A phenylalanine on a strand of the target, a SnoaL-like domain-containing protein, presents its ring at the binding site, with a tyrosine and several loops nearby. Facing it is a 66-residue minibinder made of two helices joined by a loop. Every structure and effect on binding here is a model's prediction, and none has been measured.

Target sequence: MHDQTPETVASSPGTAHSVTEATRAVVQEFLAARVAGDTERLVELFADKVDWVLADNPAVPWIRPRSTPTECAAQFTELMEHTVPEDMRASIDTVLVDGSDAALFGHLSGTVRATGKTFEGPYALRLTVEDGRITRHHLYENSLSISQACTP

Starting binder: MTEAERELLRRLREIAKAFFAAIDRYREEKLGGKPLDEENPEDVQFQMAAIDEAMRRFREAREAAR

In silico complex, binder last:
Amino acid sequence: MHDQTPETVASSPGTAHSVTEATRAVVQEFLAARVAGDTERLVELFADKVDWVLADNPAVPWIRPRSTPTECAAQFTELMEHTVPEDMRASIDTVLVDGSDAALFGHLSGTVRATGKTFEGPYALRLTVEDGRITRHHLYENSLSISQACTP
Amino acid sequence: MTEAERELLRRLREIAKAFFAAIDRYREEKLGGKPLDEENPEDVQFQMAAIDEAMRRFREAREAAR
Repeated sequence: MHDQTPETVASSPGTAHSVTEATRAVVQEFLAARVAGDTERLVELFADKVDWVLADNPAVPWIRPRSTPTECAAQFTELMEHTVPEDMRASIDTVLVDGSDAALFGHLSGTVRATGKTFEGPYALRLTVEDGRITRHHLYENSLSISQACTP
Repeated sequence: MTEAERELLRRLREIAKAFFAAIDRYREEKLGGKPLDEENPEDVQFQMAAIDEAMRRFREAREAAR
């Protein structure tokens, strides 16, 4: 009589996978909240102090220094308020999540309500997630196109 | 996930890491750590070209993995 265990597959100890999946979940919730315009959820997703990087762009009314959850979430609300919703086009061509870090690359276009002018360009976004909250939001976009669209 | 898929993912991550390193280096060396200035055509051109290059390399890596 043999005494045979049905299989020998050991589960990988998945601490690194676990961190990556936690980061992915926060990124997915962030994107969904952005699409839904869910400001309350956006506030909940940001850490108490966020490393926020975006080019200085004085002509653009939604761009200014930010670091608190309320300040960070407000940029997306203000973007929606200053643009024509049915004209906004966004693509996400590449999403990479590795541990606490995420990178998103894509293309964005829209129309500024006050001027009727359009902006467009590629973007790159770096996010870092710690303890279920975004601690870094570095956005690189076509700032000149956006500035020109905001100028009468 | 297959070994080929893992290798592609590793390559894509390296491309993204190189992009952010290039941006960080540009800011440190050319701008004293300050954000890019939208009124400076060289800064805008550098950023747009760097993003376009990263996206081209993503496409090439995916094509090479087929």

Mutations are always in the binder. Each design is built on and compared with the working design, the best one so far, which is initially the starting binder.

## Design 1

Q: Quick check on R13I+F19R+F20Q: predicted gain, loss or wash?

A: A large loss. All three sit in helix 1. R13 hydrogen-bonds to the backbone of target V97, while F19 and F20 share target F105, with F20 also reaching Y140. The variant cannot be placed reliably. Replacing greasy rings with polar groups probably hurts, but no single mutation can be blamed.

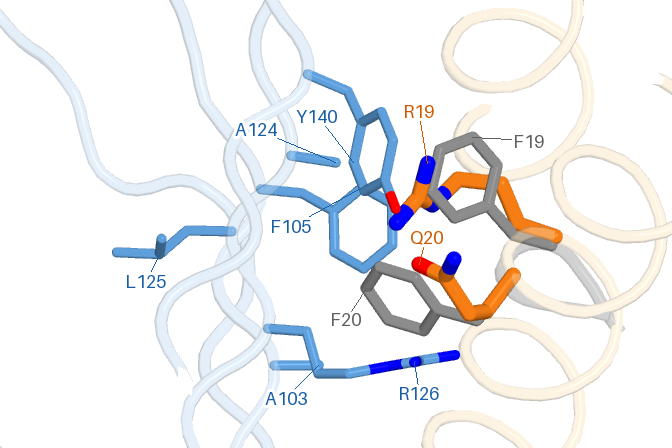
Binder F20Q and F19R overlaid on the earlier pose near target F105, A124 and Y140, with old side chains gray, new ones orange and target residues blue. Each close-up shows one of several predicted models, with close polar atoms joined by dashes; the text follows the consensus of the predictions, so the two can differ.

## Design 2

Q: Does I51Y cost us anything in predicted binding?

A: Yes, a great deal. In helix 2, I51 nestles against target P122, Y123, A124 and Y140. Tyrosine adds a hydrogen bond to the target's G106 backbone but gives up Y140, and binder V44, M48 and A54 lose contacts too. The larger ring may disturb how the helix sits.

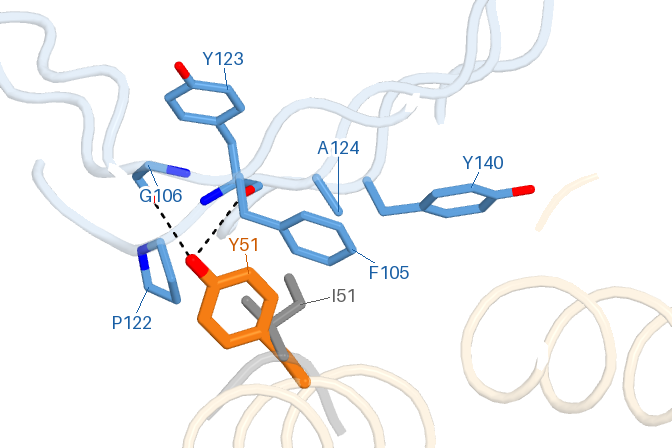
Binder I51Y beside target G106, P122, Y123, A124 and Y140.

## Design 3

Q: Could R13N+D24E+I51R boost affinity for the target?

A: No, predicted binding falls sharply, and the model finds no convincing pose. The mutations shorten residue 13, lengthen the helix 1 acid that pairs with target R126, and put a charge in I51's largely nonpolar niche. Burying that charge could be costly, though its effect is not isolated.

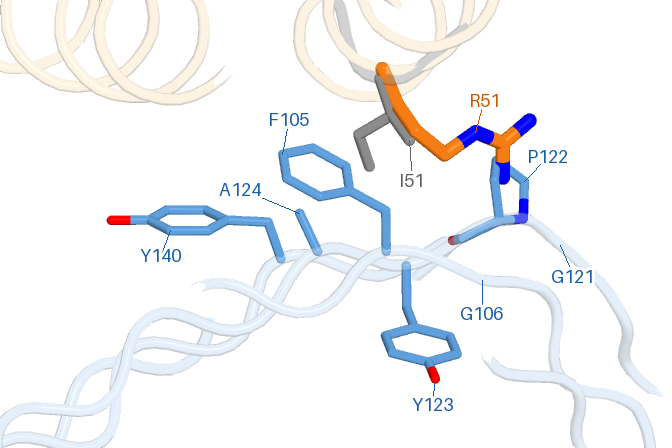
Binder I51R overlaid on the earlier pose near target P122, A124 and Y140.

## Design 4

Q: Would R13Y+F20L+P35K hurt the binder's grip?

A: Yes, it is expected to weaken greatly, with no trustworthy pose to inspect. Loop residue P35 only grazes the target, whereas R13 and F20 are well engaged. Leucine keeps position 20 hydrophobic but may not span target A103, F105, R126 and Y140 as the ring does.

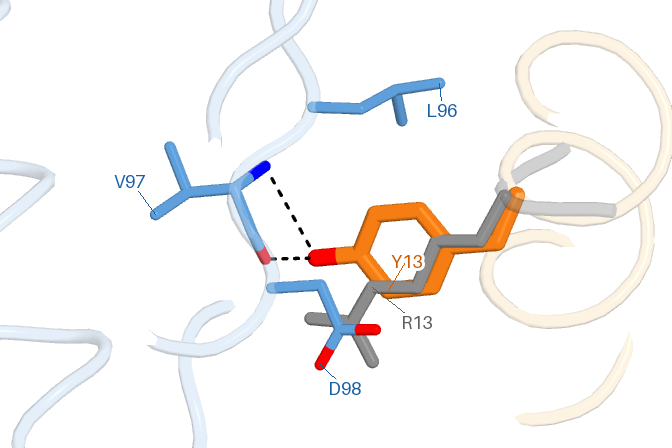
Binder R13Y near target L96, V97 and D98.

## Design 5

Q: What does L12V+M55N+F58H do to binding?

A: It weakens predicted binding severely and leaves the pose uncertain. L12 in helix 1 and F58 in helix 2 both touch target L96, and M55 lies against target D93 and G106. Making this cluster smaller and more polar all at once plausibly strips away too much hydrophobic contact.

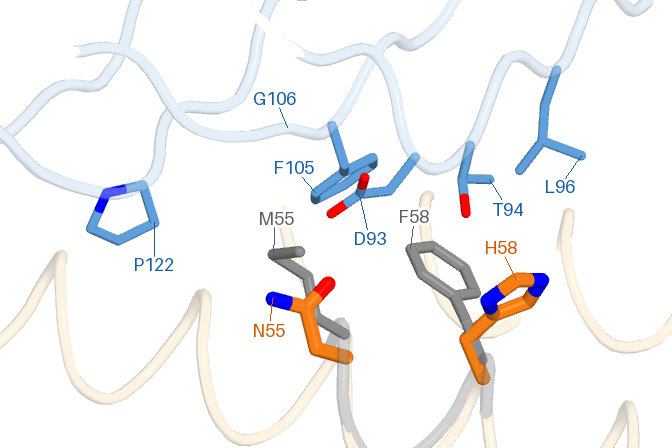
Binder F58H and M55N overlaid on the earlier pose near target D93, T94, L96 and F105.

## Design 6

Q: Is F58L an upgrade over the working design?

A: Yes, it is a predicted upgrade. Leucine keeps target T94 and F105 but lets go of L96. Binder F20 gains target L125, while a few helix 2 contacts disappear. A smaller side chain that remains nonpolar may let the helices settle better. F58L enters the working design.

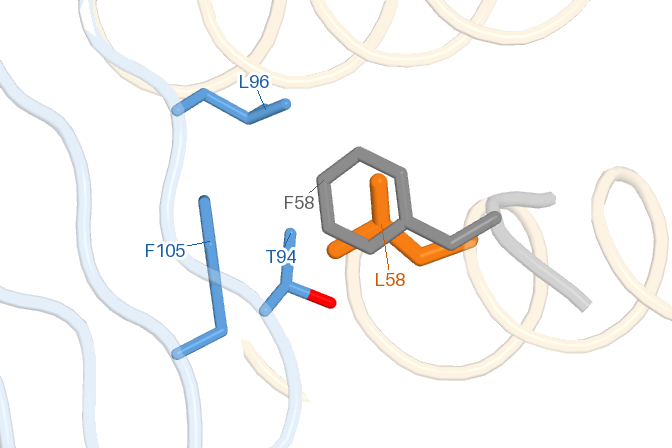
Binder F58L beside target T94, L96 and F105.

## Design 7

Q: Quick check on D37Y+E39A+I51F: predicted gain, loss or wash?

A: A heavy loss. In the loop, Y37 replaces an acid lying close to the target's acidic D56 and touches D56 and P58, while A39 gives up P58. F51 keeps the isoleucine's partners and adds target Y123 and A124, but binder Q47 loses target Y140. These contacts do not explain the drop, although bulk at 51 is again a suspect.

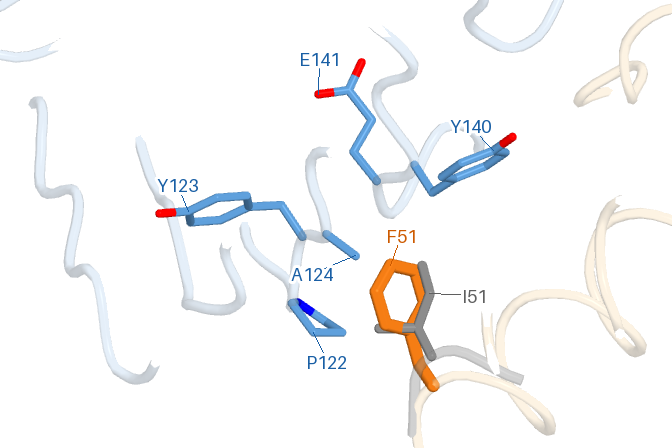
Binder I51F among target P122, Y123, A124, Y140 and E141.

## Design 8

Q: Does K17M+F19M+E38K cost us any binding?

A: Yes, the predicted cost is steep. Position 17 in helix 1 has no stable partner before or after. M19 keeps target F105 but loses A124 and Y140. In the loop, K38 loses target L144 and the backbone hydrogen bond with D56. Either the missing ring or the loosened loop could be responsible.

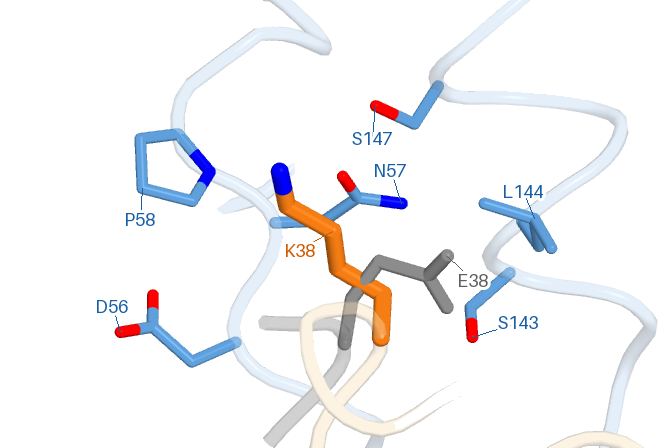
Binder E38K near target D56, N57, S143, L144 and S147.

## Design 9

Q: Could R13K+L36Y+D37Y boost affinity?

A: No, predicted binding drops drastically, and no dependable pose emerges. Lysine keeps the charge at 13 but lacks arginine's broad hydrogen-bonding tip. The adjacent tyrosines may also crowd the loop where binder L36 bonds, backbone to backbone, with target D56.

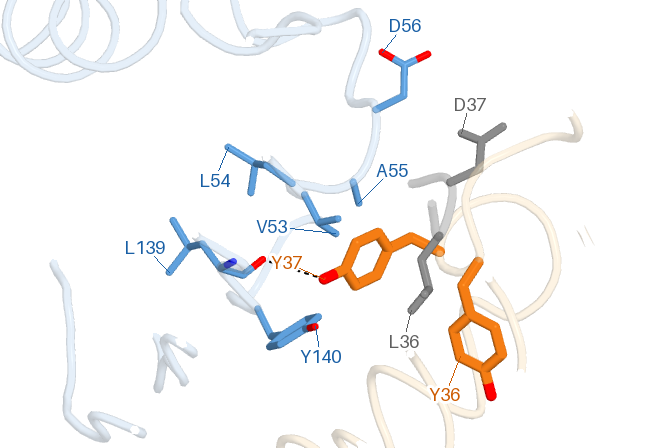
Binder D37Y and L36Y near target L54, A55, D56 and Y140.

## Design 10

Q: Would I51T hurt the binder's grip?

A: Yes, the modelled grip is far weaker. I51 touches target P122, Y140 and E141 in the working design, and the smaller, polar threonine keeps only P122. Together with the tyrosine result, this suggests a niche suited to isoleucine's size and nonpolar character.

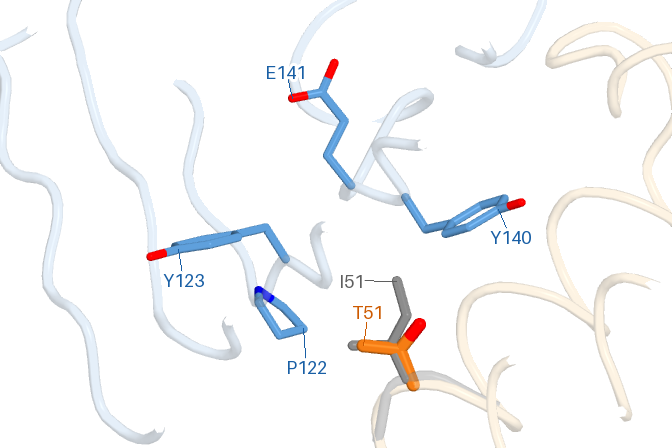
Binder I51T near target P122, Y140 and E141.

## Design 11

Q: What does K17H+F19D+P35G do to binding?

A: Predicted binding weakens greatly. H17 makes no lasting contact, and G35 loses the proline's faint touch on the target. D19 merely brushes target F105 and abandons A124 and Y140, while binder E38 loses its backbone bond with target D56. A charge on a hydrophobic patch and a floppier loop are both plausible causes.

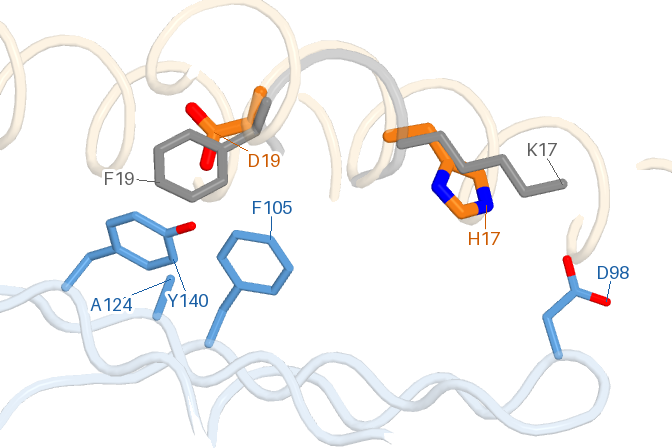
Binder F19D and K17H near target D98, F105, A124 and Y140.

## Design 12

Q: Is D24H+L36F+Q47M an upgrade?

A: No, it is a major predicted downgrade. H24 loses the salt bridge to target R126, though F36 preserves the backbone bond with target D56. In helix 2, M47 still touches target Y140 but loses glutamine's hydrogen bonds to S143 and the E141 backbone. The missing polar links may matter, as may binder F20 slipping off target F105.

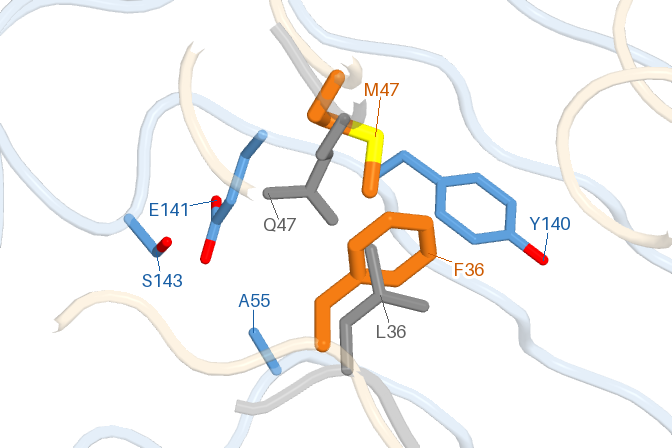
Binder Q47M and L36F near target A55, Y140, E141 and S143.

## Design 13

Q: Quick check on R13F: predicted gain, loss or wash?

A: A large loss. Phenylalanine rests against target L96 and D98 but cannot make arginine's hydrogen bond to the V97 backbone. It also removes a positive charge beside the acidic D98. As the only mutation here, it gives the clearest evidence that arginine suits this spot.

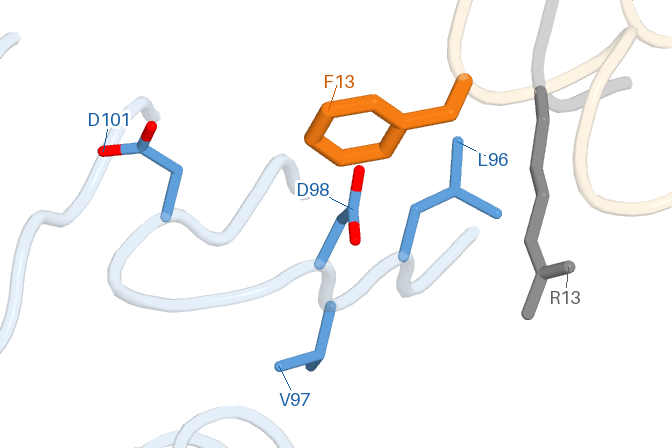
Binder R13F beside target L96, V97 and D98.

## Design 14

Q: Does E38A cost us any binding?

A: No, it is predicted to gain binding. Alanine gives up target L144 and S147 but keeps N57, S143 and the backbone bond with D56, which the lysine variant lost. Binder F20, P35 and M55 pick up contacts. Trimming a long, charged side chain may help the loop lie comfortably. E38A joins F58L in the working design.

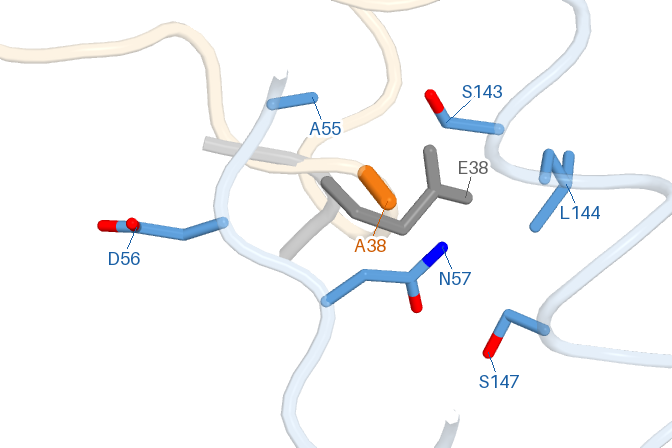
Binder E38A near target D56, N57, S143, L144 and S147.

## Design 15

Q: Could A54W boost affinity?

A: No, it is expected to cut binding sharply. A54 in helix 2 only skims target F105, and tryptophan finds no consistent partner on the target. Binder F20 loses target A124 and L125, and binder M55 loses target D93. The big ring may disturb its neighbours without adding anything itself.

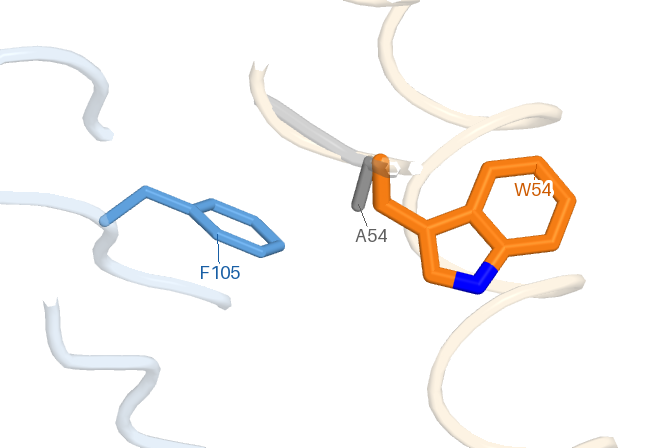
Binder A54W near target F105.

## Design 16

Q: Would Q47Y hurt the binder's grip?

A: Yes, it is predicted to weaken binding, though less severely than the earlier losses. Tyrosine hydrogen-bonds to target S143 and the E141 backbone but loses glutamine's contact with Y140. Binder R62 also packs less against target T94. A rigid ring may fit here less well than a flexible polar side chain.

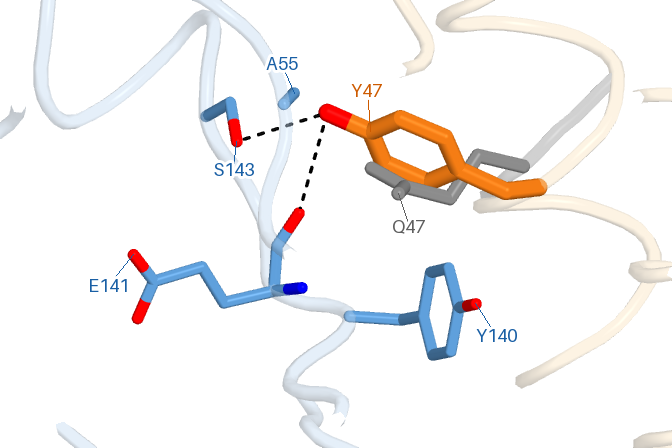
Binder Q47Y near target Y140, E141 and S143.

## Design 17

Q: What does A22R+I23M+Q47E do to binding?

A: It strengthens predicted binding. In helix 1, position 22 has no regular target contact before or after, and M23 touches target Y140 as isoleucine did. E47 keeps both Y140 and the hydrogen bond to the target's E141 backbone. Binder L36 gains target A55, while binder M55 loses target D93. Such modest shifts neither explain the gain nor single out a mutation. All three are carried forward.

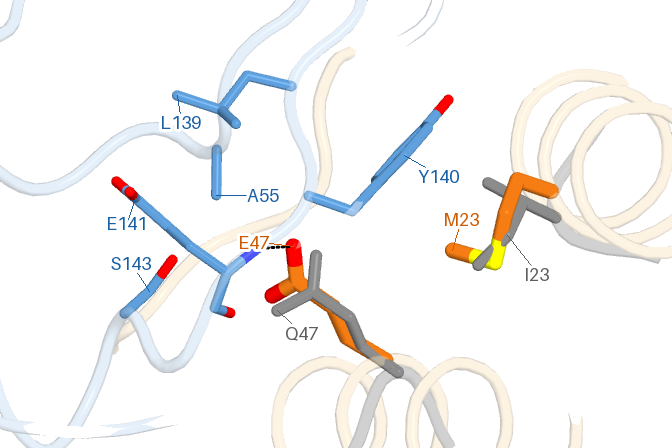
Binder Q47E and I23M near target A55, Y140, E141 and S143.

## The final design

The best design overall is design 17, which carries A22R+I23M+E38A+Q47E+F58L. It is predicted to bind far better than the starting binder, with a confidently modelled interface.

Final binder: MTEAERELLRRLREIAKAFFARMDRYREEKLGGKPLDAENPEDVQFEMAAIDEAMRRLREAREAAR

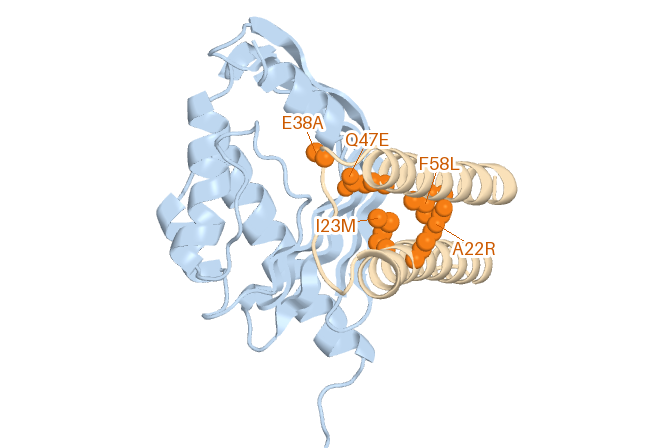
The final complex, with the target pale blue, the binder pale orange and side chains that differ from the start shown as orange spheres.

## What this target wants

The predictions favor a hydrophobic centre over target F105, A124 and Y140. Binder F19 and F20 cover it with aromatic rings, supported by A16, M23 and M55. Every design that replaces either ring fares much worse, though always alongside other mutations. Single mutations give firmer guidance in helix 2: isoleucine at 51 beats both tyrosine and threonine, leucine at 58 beats phenylalanine, and alanine at 54 beats tryptophan.

Around that centre, the predictions favor well-placed polar groups. Arginine at binder position 13 bonds to the target's V97 backbone, and binder D24 pairs with target R126. Position 47 appears to suit glutamine or glutamate, which reach both target Y140 and the E141 backbone. The binder's loop holds target D56 through the backbones of residues 36 and 38, and a small alanine does better than glutamate at 38.

The models argue against extra bulk at 51 and 54, polar substitutions in the hydrophobic centre, and rings at 13 or 47. A new contact is no guarantee of better predicted binding, and a smaller side chain can win despite touching less of the target.